Engineer: An aspartate sits in a loop of the target, with a binder leucine and threonine resting against it. That target is a copper amine oxidase N-terminal domain-containing protein from Paenibacillus, and the binder is a 67-residue minibinder.

Target: MKNRLFTFVALGVILSGTLIYGNFNIGNSTTVLAKSQDIQDMTVQVQHETVYINDLSDLNGELQIKADEIEWYEGEEANTVFVEQEPNAGIDYAPDGYYIVNEQETNETLKIADDATVTVQIYDRTGDIKDIDIQWDEEISLDKFAELYGDTTNMDMSVFPYHLTIENGEVTQIVQQYIP

Starting binder: MKILLEYKNGIIKRIIKIEKLSDSNTQIYTLEVELENGKIIKRKAIIIKKDDEYYFLTGKLEPLEED

Predicted structure:
């Protein structure tokens, strides 16, 4: 069971291509895991990735990112992974309350949907570093996010992980993950 | 190597690595931290350096103290 935590990035159930038809419980298409190839009309392909964003670029009015997918753990899962990864620490909990595993750096190019939502936790709000403080779950426009990401003077926004929602191959939601 | 500050769950024993991000005051430090049980672990910290001042990014900026 614990082995799945380190291999879930490889496949997950979404990539299996196997559908479980329970359509006799419902009147239309099945409740199964959808293959991208076989259920075109009824299925929005939704993926969730936690990433470092290594690049944000505007190509002819279309924003895109280069993403490095990571494993993000928090709570009891972080404790388990920390003990597995750092057994010599002599404690049974992740001291930060989270744990990141990034054994294979990747570089996936993803388009950002024009109506994507962006939520941030911390950024250089005033240009004065002494004013930098957390304001949880602030919604900002995609254009403002691009501006913030591009202005690395005081705070380089690339140091944070981001939780992405990806629908039909495009990013529809970006949520900054605060780390200390 | 200076041992200057407490950091979260322990005492900073030394700075192993500083990653300076181009054209930014943001830096990533890799720290050796001694836990209460005497074990040493490595931690990454986000530091904002402006002029001769250094700040941990810990929910608010806190200066690195050298006294």
């Amino acid at each position: 069971m614990k082995n799945r935590l380190f291999t879930f990035v490889a496949l997950g159930v979404i990539l299996s291509g196997t559908l479980i038809y329970g359509n006799f419980n419902i009147g239309n298409s099945t409740t199964v895991l959808a293959k991208s190839q076989d259920i075109q009309d009824m299925t929005v392909q939704v993926q969730h990735e936690t990433v470092y964003i290594n690049d944000l670029s505007d190509l002819n009015g279309e924003l895109q990112i280069k993403a490095d997918e990571i494993e993000w753990y928090e709570g009891e899962e972080a404790n388990t992974v920390f003990v597995e990864q750092e057994p010599n620490a002599g404690i049974d909990y992740a001291p930060d309350g989270y744990y990141i595993v990034n054994e294979q750096e990747t570089n996936e190019t993803l388009k950002i949907a024009d109506d994507a939502t962006v939520t941030v936790q911390i950024y250089d709000r005033t240009g004065d570093i002494k004013d930098i403080d957390i304001q949880w779950d602030e919604e900002i426009s995609l254009d403002k996010f691009a501006e913030l990401y591009g202005d690395t003077t005081n705070m380089d926004m690339s140091v944070f992980p981001y939780h992405l929602t990806i629908e039909n191959g495009e990013v529809t939601q970006i949520v900054q993950q605060y780390i200390p | 190597m200076k041992i200057l500050l407490e950091y979260k769950n322990g005492i900073i024993k030394r700075i192993i690595k500083i990653e300076k991000l181009s054209d930014s005051n943001t830096q990533i430090y890799t720290l050796e931290v001694e836990l209460e049980n005497g074990k040493i672990i490595k931690r990454k910290a986000i530091i904002i350096k402006k002029d001769d001042e250094y700040y941990f990014l810990t929910g608010k900026l806190e200066p690195l103290e050298e006294d």

How do they meet?

Analyst: The complexes are computed models, and every binding outcome is a prediction rather than a measurement. Binder L21 and T26 lie against that aspartate, D156. Binder I28 and I46 cover target V159, while binder L35, N37, K39 and I41 meet target A89 to I91.

Engineer: Would K60→A strengthen the binder's grip?

Analyst: Yes, predicted binding strengthens, and this mutant becomes the reference, the design to build on and compare against. The loop lysine only grazes target I132 and D133, and alanine has no steady contact. The benefit may be indirect: binder Y7 and N9 gain contacts with target D96, and binder I48 with target M155, though some other packing is lost.

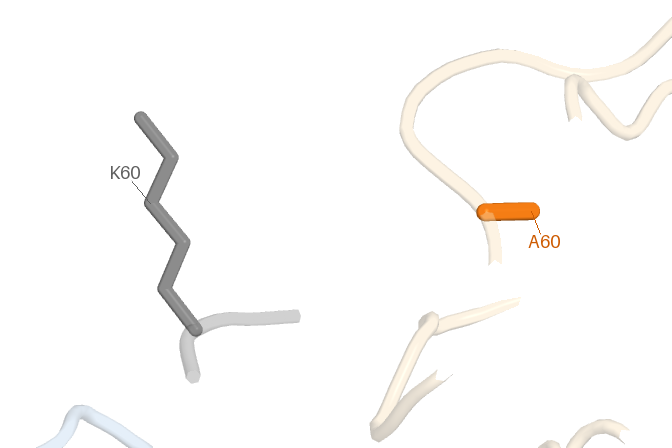
K60→A, with the old side chain gray and the new orange; target residues, otherwise blue, are too distant to draw. Only one of the repeated predictions is pictured each time, with dashes for its possible hydrogen bonds; the text follows the consensus of the predictions, so the two can differ.

Engineer: How would you classify S24→D with T26→I?

Analyst: Strongly affinity-reducing, by prediction. In the reference, loop residue S24 hydrogen-bonds to the target backbone at T152, and strand residue T26 does so at N154 and D156. Both replacements remove a hydroxyl, which could cost those bonds, but the mutant has no reliable pose to inspect.

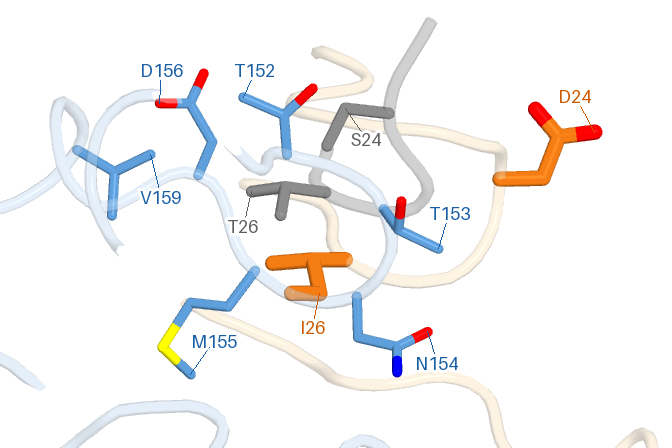
S24→D and T26→I beside target T152 to D156 and V159.

Engineer: What is your verdict on K50→S with T58→S?

Analyst: Favourable; computed binding goes up, and both join the reference. Shortening strand residue 50 nearly removes its contact with target I129, which binder N25 now touches while losing a bond to target T153. Loop residue 58 still rests on target I179. Neither replacement can take sole credit.

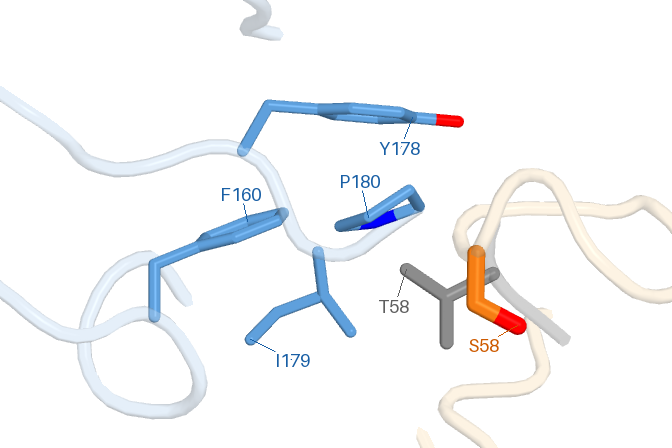
T58→S beside target F160, Y178, I179 and P180.

Engineer: Does D23→K with L61→N improve binding?

Analyst: No, predicted binding worsens. Loop residue 23 only brushes the target around T153 either way, and strand residue 61 has no steady partner. The pose shifts and binder N25 leaves target I129, but the local contacts don't say why.

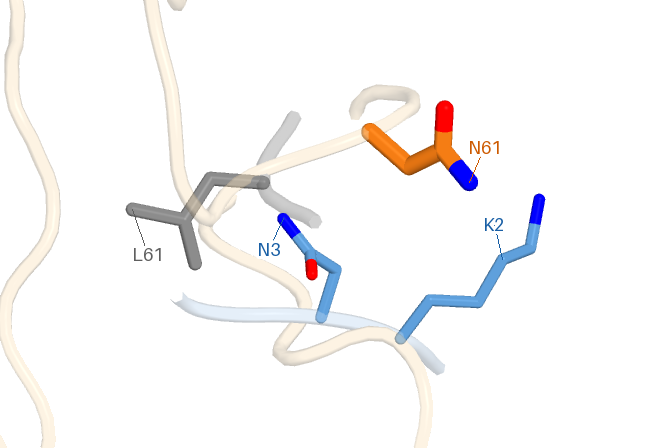
L61→N with target K2 and N3.

Engineer: With D23→K and Y29→W, is the binder more or less sticky?

Analyst: Less sticky, in the model. The backbone of K23 gains a hydrogen bond to target T152, while neither ring at strand position 29 steadily touches the target. Losses appear elsewhere, as binder N25 and T26 come off target I129 and V159, respectively.

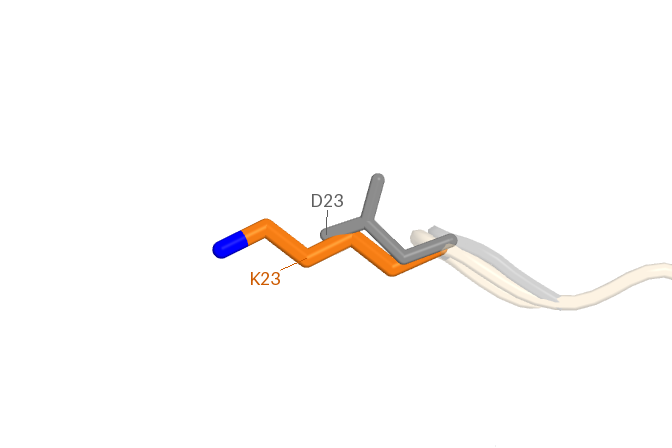
D23→K, with no target residue near enough to draw.

Engineer: Would L21→K with S22→P tighten the grip?

Analyst: Yes, the predicted grip tightens, and both loop replacements enter the reference. Leucine simply lies against target D156. Lysine keeps that packing, extends it to target T152, and adds a salt bridge to D156 and a hydrogen bond to target S158. Its long, positively tipped chain seems well suited to this polar patch. Proline gives up a faint touch on T152 but may help by stiffening the loop.

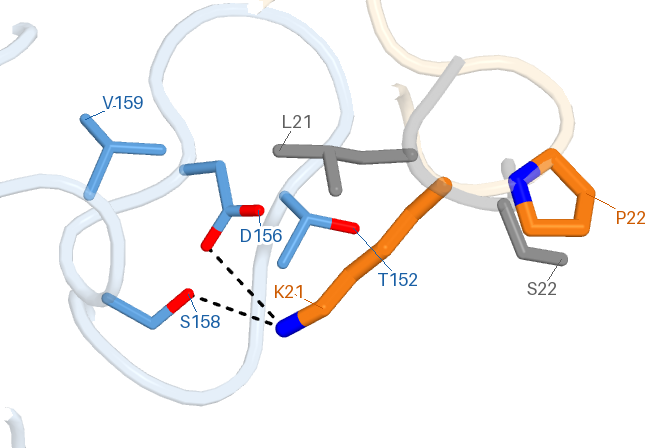
L21→K and S22→P beside target T152, D156, S158 and V159.

Engineer: Classify R43→K with G59→I.

Analyst: Strongly affinity-reducing, as modelled. Strand residue 43 switches its salt bridge from target E86 to D96. Loop residue 59 keeps its backbone bond to target P180 and adds one to target Y98. However, binder K21, I46 and I48 lose contacts with target S158, I179 and I132, respectively, which may outweigh the new bonds.

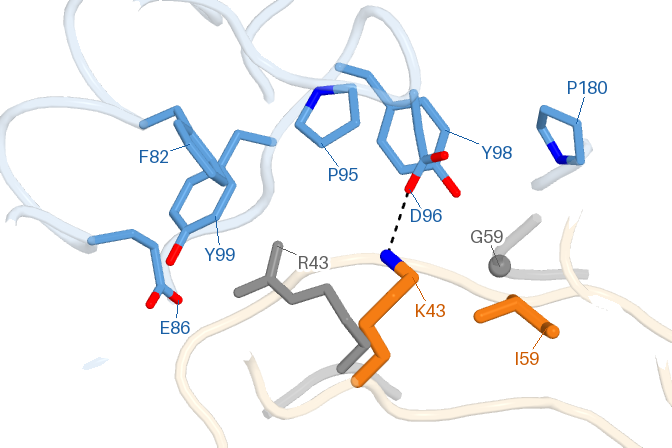
R43→K and G59→I among target residues including E86, D96, Y98 and P180.

Engineer: What verdict does S50→K with L61→N get?

Analyst: Unfavourable; expected binding goes down. Lysine regains its packing on target I129, and residue 61 still has no steady partner. The binder shifts, gaining a salt bridge from its E53 to target K130 but losing packing at its N25 and T26.

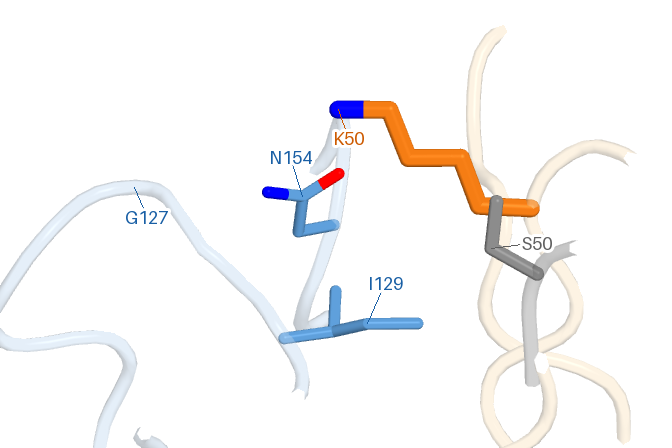
S50→K beside target G127, I129 and N154.

Engineer: Does S50→K with G59→Q improve binding?

Analyst: No, it is predicted to bind worse. K50 again reaches target I129. Glutamine leans on target P180 but lacks glycine's backbone bond to it, and binder F56 and S58 slip off target F160 and I179. Glycine may allow a loop shape that larger residues disturb.

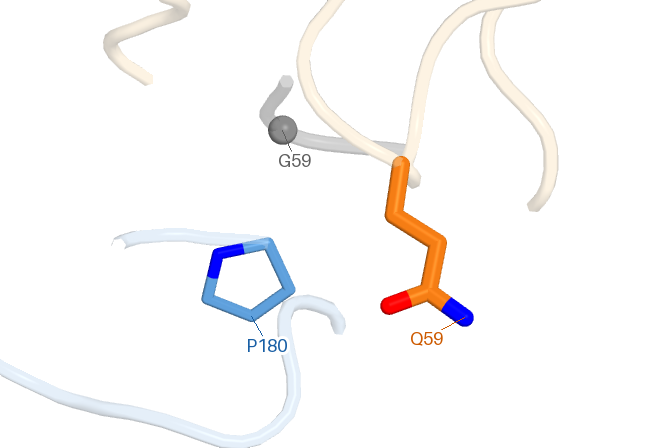
G59→Q beside target P180.

Engineer: With L61→N alone, does stickiness change?

Analyst: Yes, the modelled binder is less sticky. Neither side chain steadily touches the target, yet binder I48 loses target I132, and binder F56 loses target I122 and F160. Leucine may support these strands within the binder better than polar asparagine does.

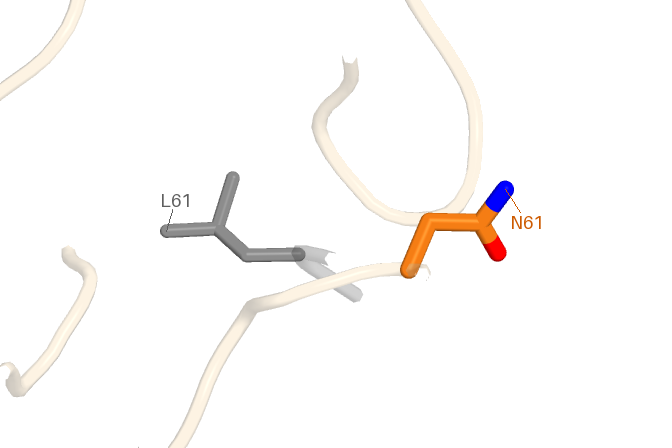
L61→N, with no target residue near enough to draw.

Engineer: Would E6→K with L61→N strengthen the grip?

Analyst: No, the predicted grip weakens. Neither strand position holds the target before or after. Binder N25 and T26 lose packing, and binder E53 approaches the like charge of target D128. L61→N is unfavourable alone, so the part played by E6→K is unclear.

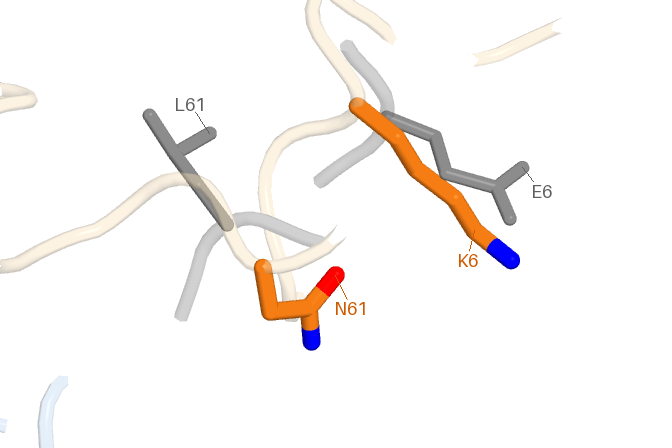
E6→K and L61→N, with no target residue near enough to draw.

Engineer: How do you classify K21→I with S58→T?

Analyst: Affinity-reducing, by prediction. Isoleucine still rests on target D156 but cannot form the salt bridge or the bond to target S158. Residue 58 keeps target I179, though binder I46 loses it. The missing polar contacts are a plausible cause, but threonine may contribute.

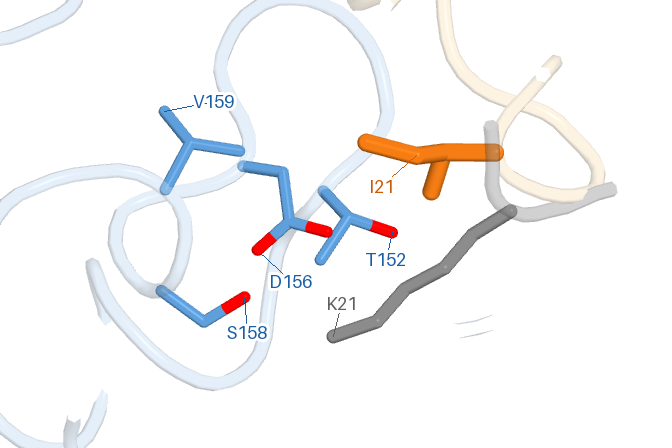
K21→I beside target T152, D156, S158 and V159.

Engineer: Your verdict on K21→L with A60→K?

Analyst: Very unfavourable; computed binding drops sharply. Leucine retains only the packing on target D156. Alanine 60 skims target P95, D96 and P180, whereas lysine finds no steady partner, and the pose moves. Lost polar bonds and added bulk may both count.

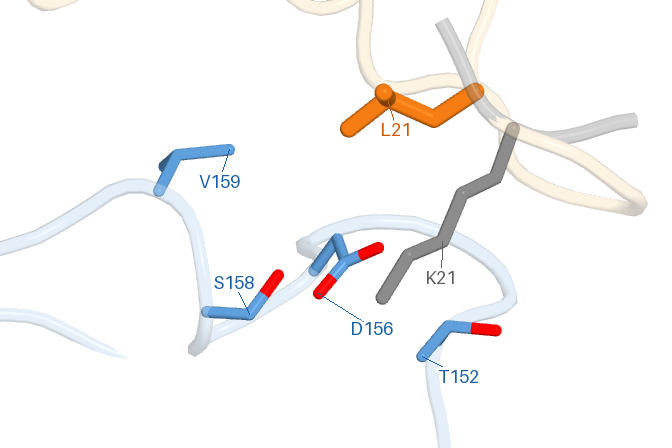
K21→L beside target T152, D156, S158 and V159.

Engineer: Does S50→K with F56→N improve binding?

Analyst: No, modelled binding is worse. Strand residue F56 sets its ring against target I122, F160 and Y178, a hydrophobic patch that small, polar asparagine fails to engage. The pose changes, and K50's renewed contact with target I129 apparently cannot compensate.

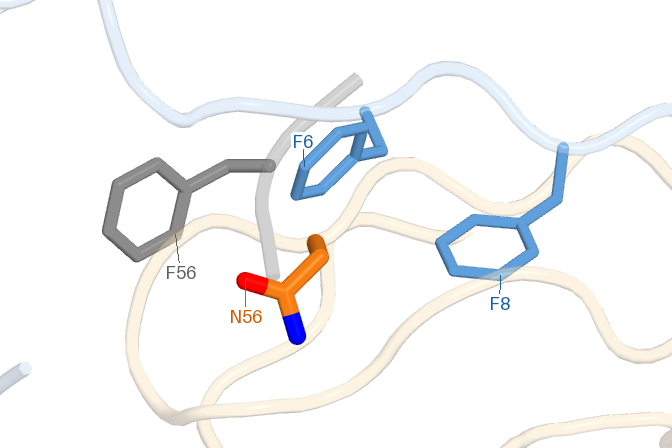
F56→N with target F6 and F8.

Engineer: With R43→L and Y55→K, is the binder more or less sticky?

Analyst: Far less sticky, by prediction. Leucine forfeits the salt bridge to target E86. On its strand, Y55 covers target I129 and K130, whereas lysine touches target I132 and bonds to its backbone. The binder repositions, and its L35 and I41 leave target I91 and A89. Either replacement could be responsible.

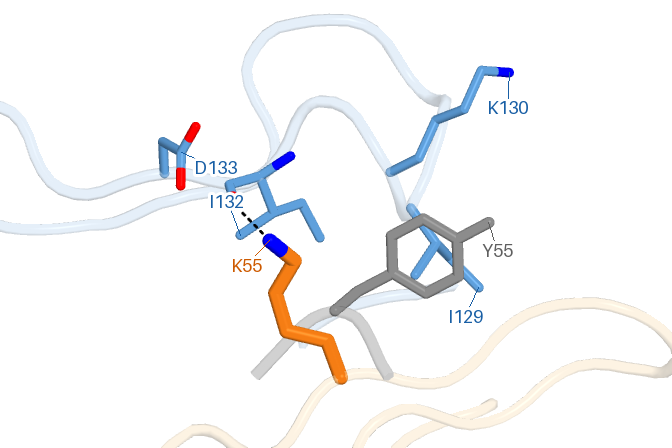
Y55→K beside target I129, K130, I132 and D133.

Engineer: Would N9→D with G59→N strengthen the grip?

Analyst: No, the expected grip is much weaker. Loop residue N9 rests on target P95 and bonds to its backbone; aspartate, lacking the amide donor, only grazes target Y93 and P95. Asparagine 59, like glutamine, touches target P180 without the backbone bond, and binder F56 and S58 again lose packing.

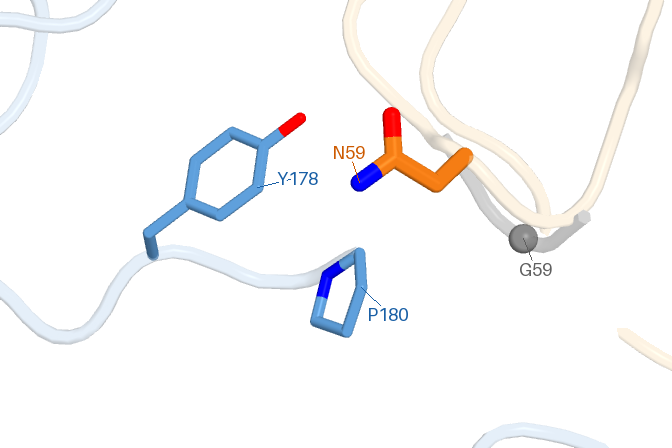
G59→N beside target Y178 and P180.

Engineer: Classify N37→Q with S58→V.

Analyst: Strongly affinity-reducing, as computed. Loop residue N37 bonds to the target backbone at A89 and G90. Glutamine loses both bonds, perhaps because its amide sits one carbon farther out. Valine 58 meets target F160 and Y178 instead of I179, in a shifted pose.

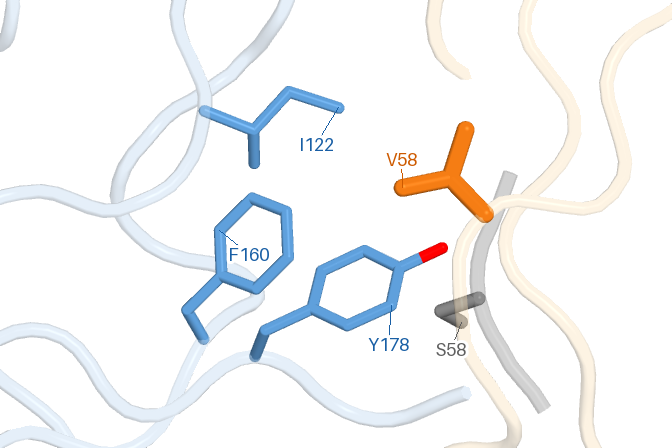
S58→V beside target I122, F160 and Y178.

Engineer: Which design comes out best overall?

Analyst: The one carrying L21→K, S22→P, K50→S, T58→S and K60→A. Its predicted binding is far better than the starting binder's, and its interface is modelled with confidence.

Final binder: MKILLEYKNGIIKRIIKIEKKPDSNTQIYTLEVELENGKIIKRKAIIIKSDDEYYFLSGALEPLEED

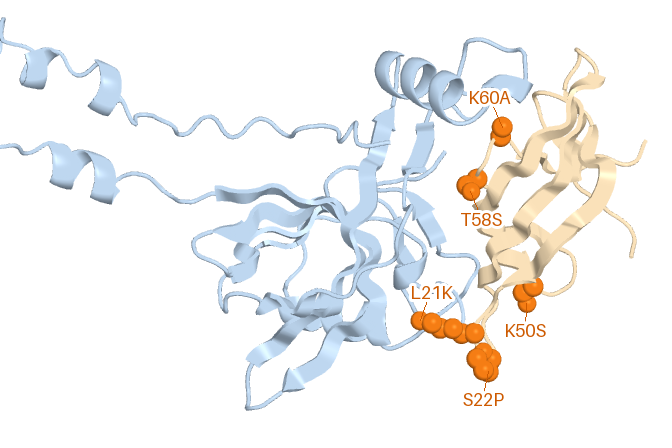
The final complex, with the target pale blue, the binder pale orange and side chains that differ from the start as orange spheres.

Engineer: What does this target want from a binder?

Analyst: The predictions favour lysine at binder position 21, facing target D156 and S158, with proline beside it and hydroxyls at 24 and 26 for the target backbone. They also favour keeping binder N9 and N37 for backbone bonds, and binder R43 for target E86.

For hydrophobic packing, they favour aromatic rings at binder 55 and 56, against target I129 and the I122, F160 and Y178 patch. Binder isoleucines 28, 46 and 48 cover target V159, I179 and I132, and binder L35 and I41 meet target I91 and A89. Small residues fare best at binder 50 and 58 to 60, with G59 bonding to target P180.

Most of these preferences come from paired replacements, so individual contributions are uncertain. The predictions argue against enlarging the binder's 58 to 60 loop, stripping its hydrogen-bond donors or interface rings, and placing asparagine at 61, even though that position has no steady target contact.